# Nanobody mutations against a bacterial Smr domain-containing protein

Target, a bacterial Smr domain-containing protein: MRRNEHQSKRIKVQDEIRLRQLTVDEALFRLEQYLHDAFMAGLIQVIVIHGKGTGTLRRAIQKVLAEHPLVKSFRLGEYGEGGAGVTIVQLADK

Starting nanobody, numbered sequentially: QVQLVETGGGLVQPGGSLRLSCTASGFSISYYMMTWYRQAPGKQRELVAVIAAVTRITNYTDSVRGRFTISRDNTKNMVYLQMNSLKPEDTAVYYCNVYGGDSWGQGTQVTVSS

Predicted starting complex, target first:
Amino acid sequence: MRRNEHQSKRIKVQDEIRLRQLTVDEALFRLEQYLHDAFMAGLIQVIVIHGKGTGTLRRAIQKVLAEHPLVKSFRLGEYGEGGAGVTIVQLADK
Amino acid sequence: QVQLVETGGGLVQPGGSLRLSCTASGFSISYYMMTWYRQAPGKQRELVAVIAAVTRITNYTDSVRGRFTISRDNTKNMVYLQMNSLKPEDTAVYYCNVYGGDSWGQGTQVTVSS
């Protein structure tokens, strides 16, 4: 399984990112860095974990996702997916 | 054809300023986080500054924080690096790129010496 060593289960790029305990600006910077890395790695769908909290971080993240050219669509998680504490993101095709 | 062309380098005395420009062609920078790197003789290329695509949030290596400012103009497909309070340690060839990209221009030489 030599091919799996370079491609082994997202060793360098995970299909989820946790954004917490950061200033909003720091979280948004990490979000954009992650979206770039995930897109370049060929991921189709990723999960952004932001928490429920007051909703401030969630709204900031979703505003960026709405404007980001690498994002095709996004929605809040459903029950069993993390609910309002996560946003599910579909990345743009190539 | 993807190209990145860096300009604005030169010889300057310590404490001086330079403004570097990067013109991208063959792709739109609006999709990408953009970077400046530099490489001094005998050293590895190092990241200097990063600017995000949407939020325009910036980050810098510690040695230039407060002295350098990265900016971008997506409509002109250009990235800039304003370098103030230059020090001899800033002497290097400066390159712009897409974050994580492997397509490099010729770079622009910055030399800071008395």
């Amino acid at each position: 399984m030599r091919r799996n060593e370079h491609q082994s289960k997202r060793i360098k790029v995970q299909d989820e990112i946790r954004l917490r305990q950061l200033t909003v600006d720091e979280a948004l910077f990490r979000l954009e860095q992650y979206l770039h890395d995930a897109f370049m790695a060929g991921l189709i769908q990723v999960i952004v974990i932001h928490g429920k909290g007051t909703g401030t971080l969630r709204r900031a993240i979703q505003k960026v996702l709405a404007e980001h050219p690498l994002v095709k669509s996004f929605r809040l998680g459903e029950y069993g997916e993390g609910g309002a504490g996560v946003t599910i993101v579909q990345l743009a095709d190539k | 054809q993807v190209q990145l062309v860096e300009t604005g380098g030169g010889l300057v005395q310590p404490g001086g300023s330079l403004r570097l420009s990067c013109t991208a062609s063959g792709f739109s920078i609006s999709y990408y986080m953009m970077t400046w790197y530099r490489q001094a003789p005998g050293k590895q290329r190092e990241l200097v500054a990063v600017i995000a695509a949407v939020t325009r949030i910036t980050n810098y290596t510690d040695s230039v924080r407060g002295r350098f400012t990265i900016s971008r103009d997506n409509t002109k497909n250009m990235v800039y690096l304003q370098m103030n309070s230059l020090k001899p340690e800033d002497t290097a060839v400066y390159y712009c790129n897409v974050y994580g990209g492997d397509s490099w221009g010729q770079g622009t030489q910055v030399t800071v010496s008395s």

All structures are models, and the effects on binding estimated from them have not been tested experimentally.

## Round 1: R56S and Y99W

R56S with Y99W leaves predicted affinity about the same, so the starting design remains the template. In CDR3, tryptophan keeps the tyrosine's packing against target Q33 and H36 and its backbone hydrogen bond to H36, but trades a hydrogen bond to Q33 for one to D37. CDR2 position 56 only grazes target E32 with either residue.

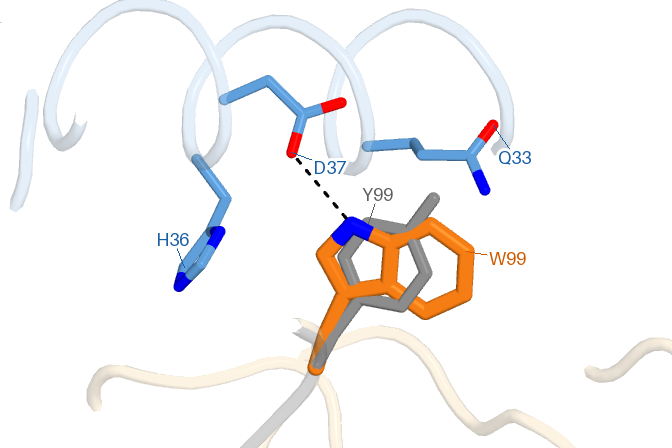
Y99W beside target Q33, H36 and D37, with the old side chain gray, the new one orange and target residues blue. Dashes in these pictures mark polar contacts in a single prediction; a bond that most other predictions lack is treated as absent in the text.

## Round 2: V54I and V98Q

Together, V54I and V98Q are predicted to impair binding. In CDR2, V54 nestles among target E32, V64, E67 and H68, whereas isoleucine loses V64 and H68. Binder A52 and T55 also lose packing, although Y99 gains a hydrogen bond to target D37. In CDR3, glutamine gives up V98's faint contact with target H36.

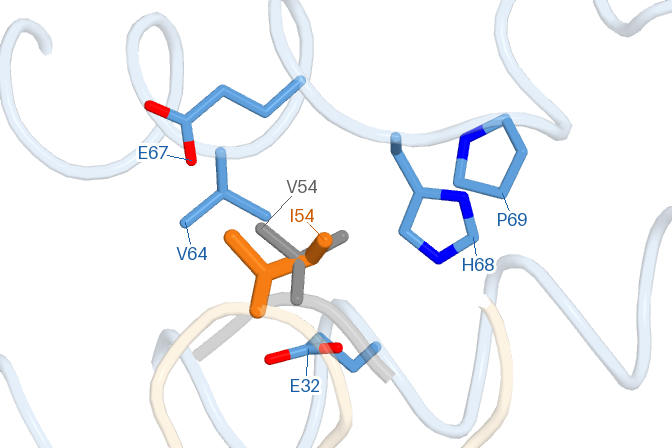
V54I with target E32, V64, E67, H68 and P69.

## Round 3: S30V and M33H

With the CDR1 mutations S30V and M33H, predicted affinity decreases sharply, and no reliable complex emerges. S30 only brushes target P69, but M33 lies against target F29, E32 and Q33. A rigid, polar histidine may fit there less well than flexible methionine, though either mutation could be responsible.

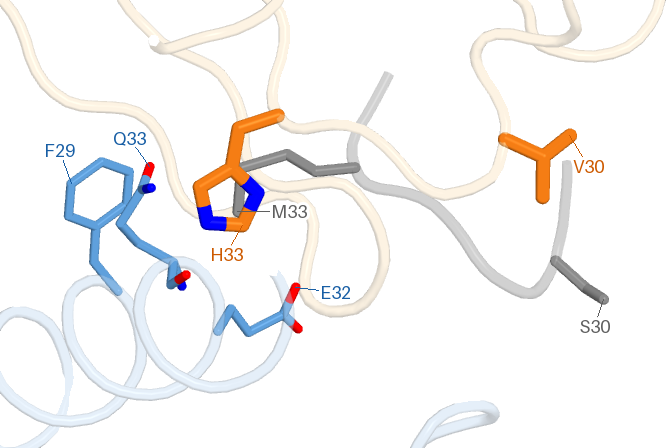
M33H and S30V, with target F29, E32 and Q33.

## Round 4: V54I

V54I alone comes out behind in the prediction. Isoleucine retains the backbone hydrogen bond to target E32 but again loses target V64. Binder A52 and T55 again shed packing, and Y99 loses its hydrogen bond to target Q33. The extra methyl group probably nudges a closely fitted loop out of place.

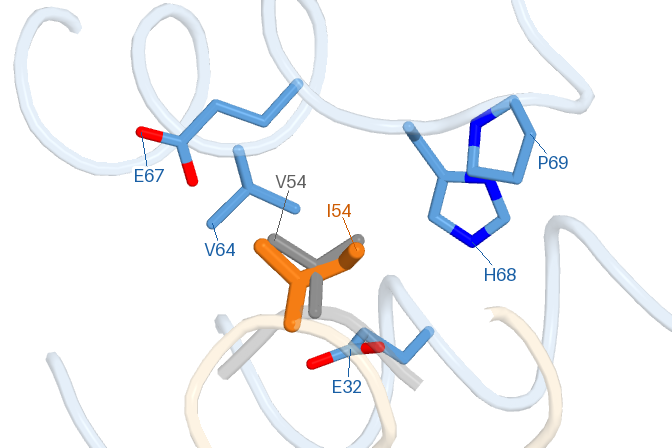
V54I alongside target E32, V64, E67, H68 and P69.

## Round 5: I57V

I57V gives a large predicted loss, with no dependable binding pose. In the template, this CDR2 isoleucine rests against D25 and F29 on a target helix. Valine is one carbon smaller and may be too short to cover that surface.

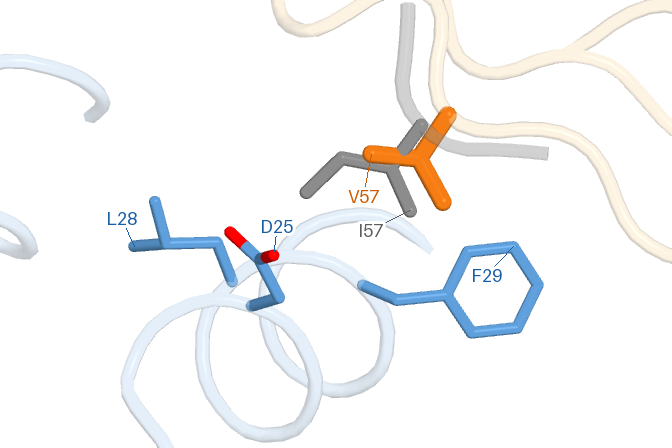
I57V with target D25, L28 and F29.

## Round 6: A52M and Y99T

A52M with Y99T finishes about level in the prediction and is not kept. In CDR2, methionine extends alanine's contact with target E32 to F29 and Q33, while T99 holds target H36 but releases Q33. The nanobody shifts: its Y32 gains target F39 and its M33 gains H36, but M33 loses F29 and E32, and V50 loses F29. These changes may offset one another.

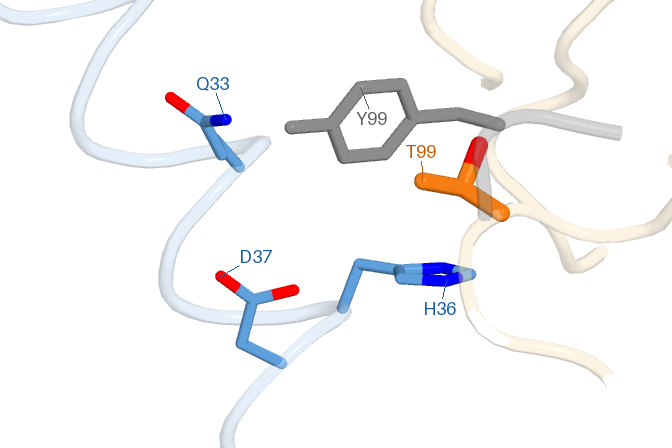
Y99T with target Q33, H36 and D37.

## Round 7: S30Y and I57V

The predicted effect of S30Y with I57V is strongly negative, and the complex cannot be modeled reliably. Shortening I57, beside target D25 and F29, already does this alone. A tyrosine near target P69 provides no rescue, and its own effect is unknown.

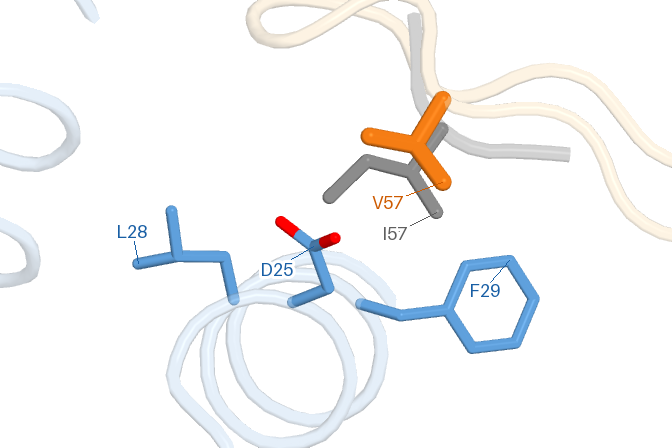
I57V beside target D25, L28 and F29.

## Round 8: Y31N and T55W

Y31N with T55W is predicted to impair binding severely, leaving the pose uncertain. Y31 in CDR1 leans against target P69. T55 in CDR2 touches target L28 and V64 and hydrogen-bonds to E32 through both backbone and side chain. Tryptophan removes that hydroxyl and adds considerable bulk, a plausible cause, although the smaller N31 may contribute.

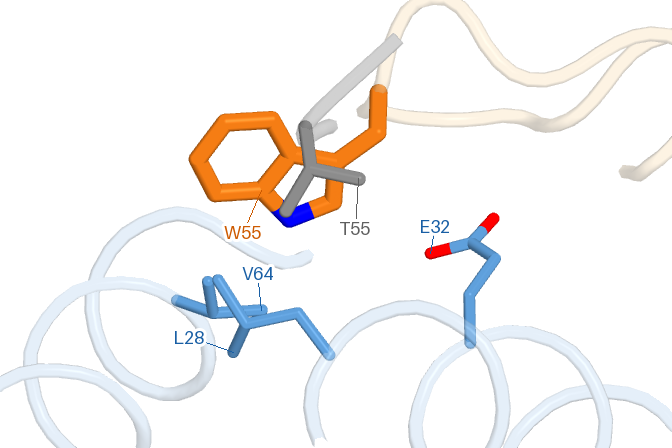
T55W with target L28, E32 and V64.

## Round 9: M33H and I57L

M33H with I57L falls far behind in the prediction and yields no trustworthy pose. Both original side chains touch target F29. The result resembles round 3, casting suspicion on histidine, but does not reveal what leucine does alone.

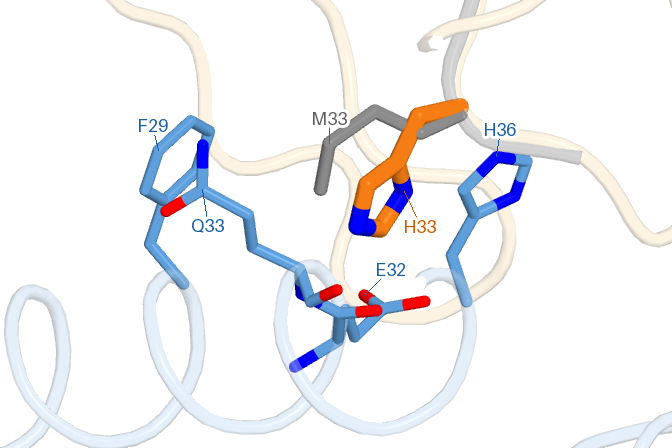
M33H laid onto the template's pose, with target F29, E32, Q33 and H36.

## Round 10: V98D

For V98D, predicted affinity decreases steeply and no convincing complex forms. V98 has only a marginal contact with target H36, so the contacts do not explain the result. A charge here might disturb the base of CDR3.

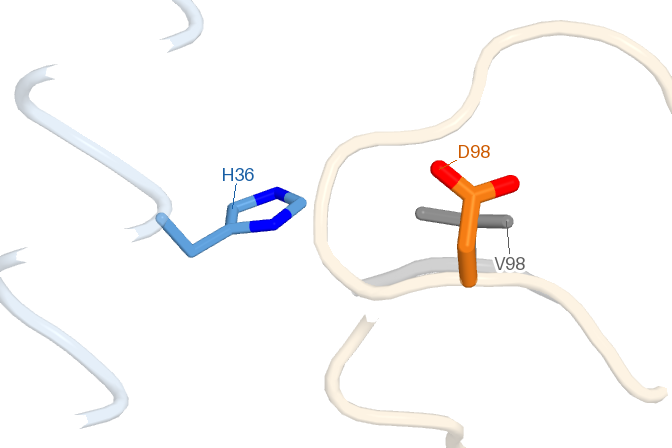
V98D laid onto the template's pose, near target H36.

## Round 11: R56K and Y99N

R56K with Y99N is predicted to improve binding, and the pair enters the template. Lysine preserves the positive charge and slight contact with target E32. Asparagine gives up target Q33 but keeps the packing and backbone hydrogen bond with H36, suggesting that the aromatic ring is dispensable. No new contact explains the gain, and neither mutation can be credited separately.

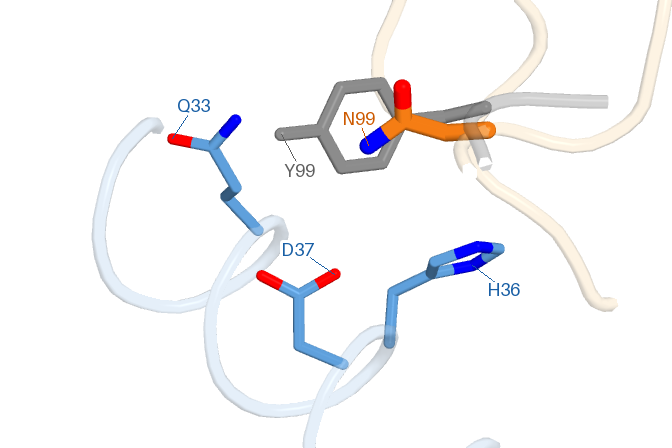
Y99N with target Q33, H36 and D37.

## Round 12: V54R

V54R brings a large predicted loss, without a credible pose. Although target E32 and E67 offer negative charges, arginine probably cannot fit the space valine occupies beside target V64 and H68. The setback with isoleucine also points to limited room.

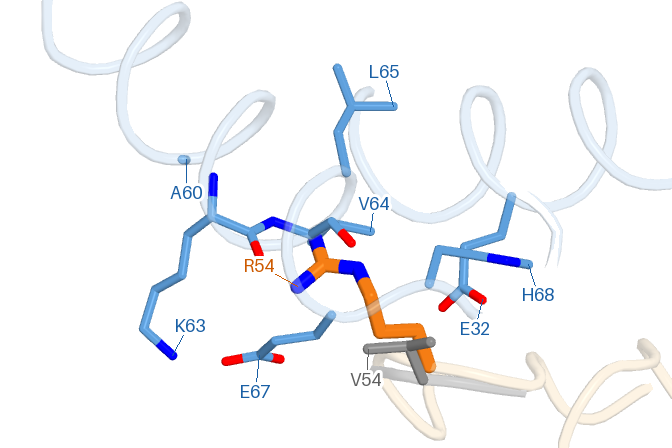
V54R laid onto the template's pose, with target E32, V64, E67 and H68 among the surrounding residues.

## Round 13: A52L and T55I

Combining A52L and T55I has a strongly negative predicted effect, and the binding mode is unresolved. Both positions contact target E32. Isoleucine cannot supply threonine's side-chain hydrogen bond, while leucine may crowd the loop. The tolerance of methionine at 52 in round 6 makes the missing hydroxyl the likelier cause, though this is not isolated.

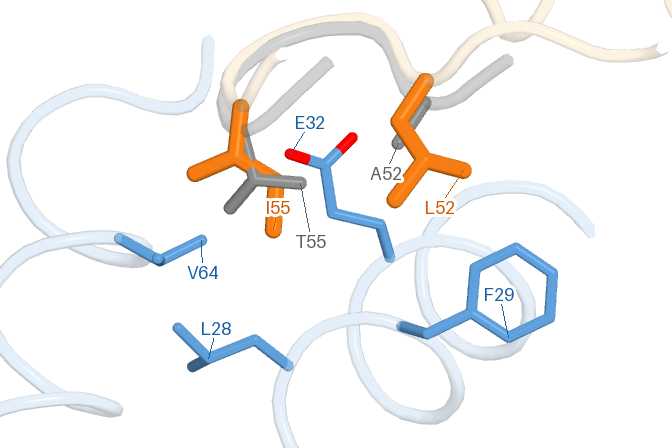
T55I and A52L with target L28, F29, E32 and V64.

## Round 14: Y32D and A53F

Y32D with A53F ends far behind the template in the prediction, with no reliable placement on the target. Aspartate removes the CDR1 ring that lies against target H36. Phenylalanine adds bulk where the CDR2 backbone hydrogen-bonds to target E32. Either could disrupt the fit.

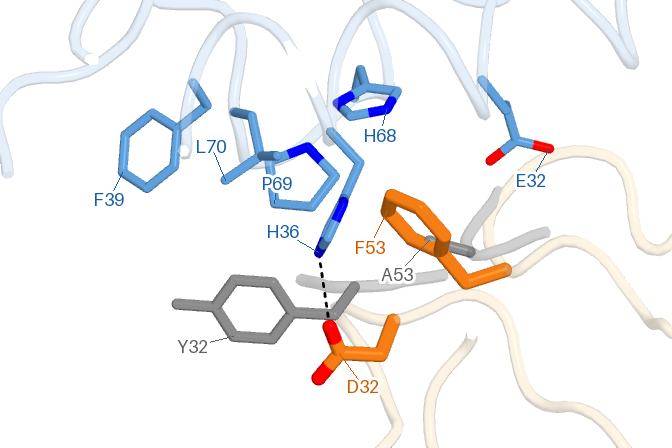
A53F and Y32D with target E32, H36, F39, H68, P69 and L70.

## Round 15: M33N

M33N is predicted to impair binding greatly, and no dependable complex is found. In the current template, M33 spans target F29, E32, Q33 and H36. Shorter, polar asparagine probably cannot cover this stretch of helix, consistent with both histidine variants.

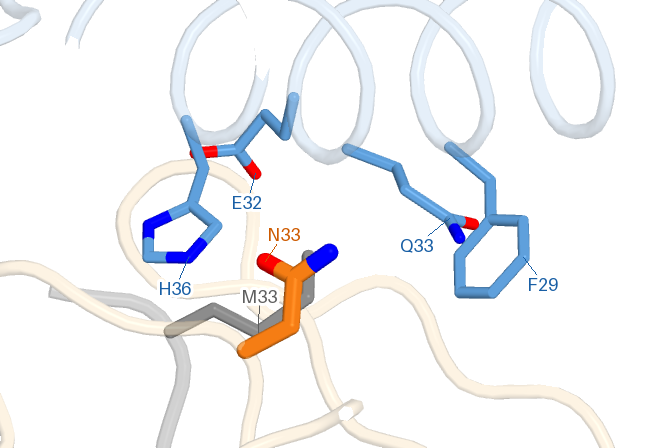
M33N with target F29, E32, Q33 and H36.

## Round 16: I57L

With I57L alone, predicted affinity increases, and the variant becomes the template. Leucine keeps target D25 and F29 and also reaches L28. Branching farther from the backbone appears to extend its hydrophobic coverage, whereas valine would shorten it. This further implicates M33H in round 9, although that template differed.

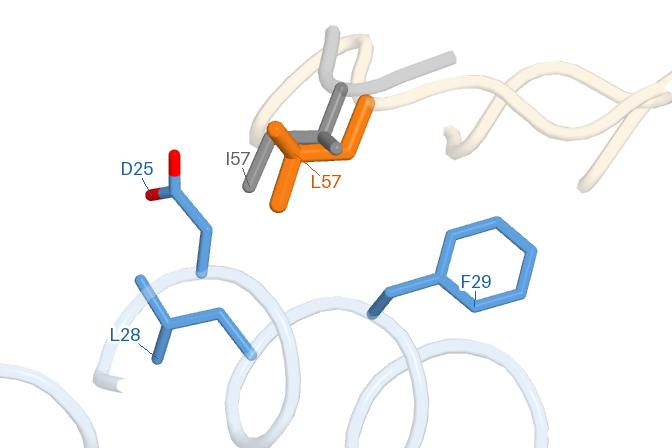
I57L with target D25, L28 and F29.

## Round 17: A52V

A52V makes little difference to predicted binding and is not retained. Valine adds target F29 to alanine's contact with E32, but binder M33 and T55 lose their packing against E32. As in round 6, extra bulk seems to redistribute contacts without a net benefit.

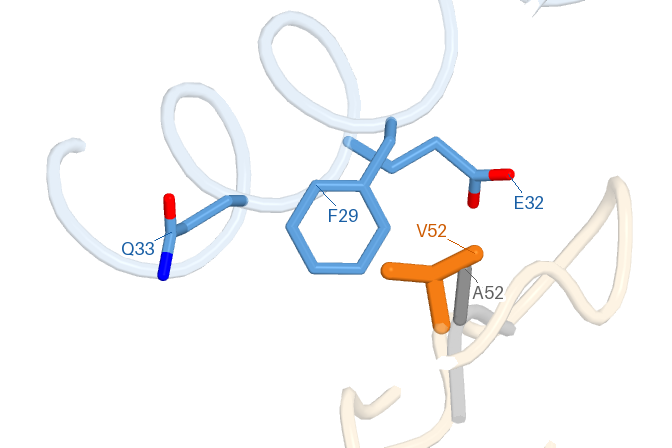
A52V with target F29, E32 and Q33.

## Round 18: Y31P and N99G

Y31P with N99G produces a predicted gain, and both mutations join the template. Proline keeps the tyrosine's contacts with target P69 and L70 and may stiffen CDR1. Glycine loses packing against target H36 but preserves the backbone hydrogen bond, as does every residue tried at 99. The contacts do not show which mutation helps.

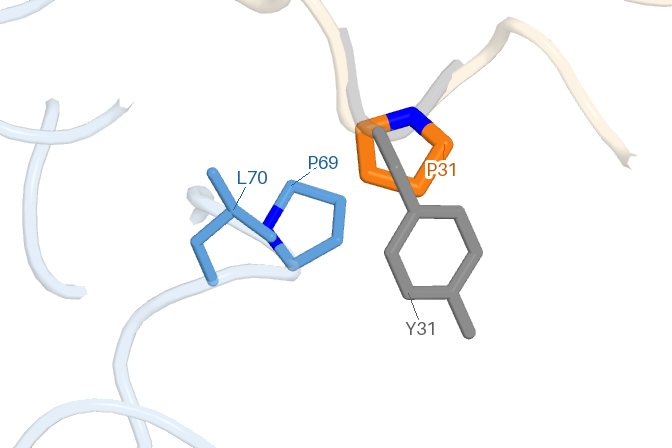
Y31P with target P69 and L70.

## Round 19: P31S and M33S

P31S with M33S lowers predicted affinity drastically and leaves no reliable pose. Serine replaces both the ring beside target P69 and L70 and the methionine along target F29, E32, Q33 and H36. The outcome fits the other polar replacements at 33, though P31S may add to it.

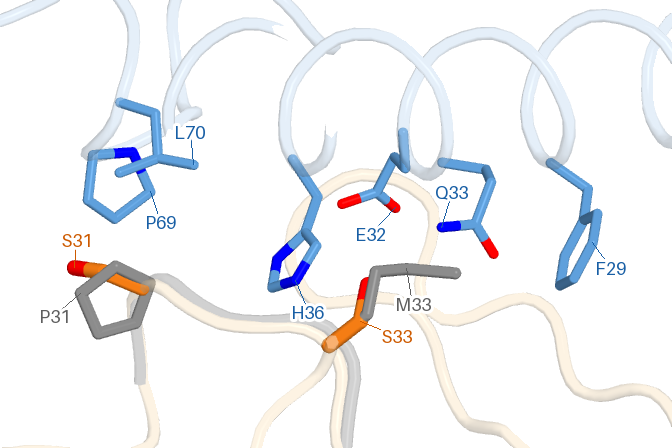
M33S and P31S laid onto the template's pose, with target F29, E32, Q33, H36, P69 and L70.

## Final design and target preferences

The best design is the round 18 template, carrying Y31P, R56K, I57L and N99G (Y99G relative to the start). Its modeled interface is confident, and it is predicted to bind far better than the starting nanobody.

Final sequence: QVQLVETGGGLVQPGGSLRLSCTASGFSISPYMMTWYRQAPGKQRELVAVIAAVTKLTNYTDSVRGRFTISRDNTKNMVYLQMNSLKPEDTAVYYCNVGGGDSWGQGTQVTVSS

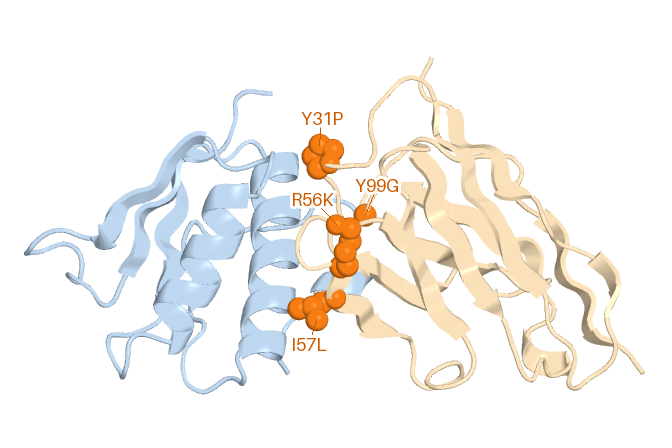
The final complex, with the target pale blue, the nanobody pale orange and side chains that differ from the start as orange spheres.

The predictions favor close nonpolar packing along the target helix from D25 to M40. Binder position 33 appears to need methionine's long, flexible chain, and position 57 does best with leucine against target D25, L28 and F29. Binder V50 and N59 also cover F29, while Y32 lies against target H36, F39 and M40.

Target E32 is the main polar anchor, bonded by the backbone of binder residues 53 to 55 and the T55 hydroxyl. The predictions favor keeping this loop compact, with A53, V54 and T55; larger residues at 52 bring no gain. Position 99 bonds to target H36 through its backbone, so glycine suffices, and proline at 31 suits target P69 and L70.

The clearest predicted liabilities are polar replacements for binder M33, isoleucine or arginine at 54, valine at 57 and aspartate at 98. Replacing T55, Y32 or A53 also looks risky, though that evidence comes only from paired mutations.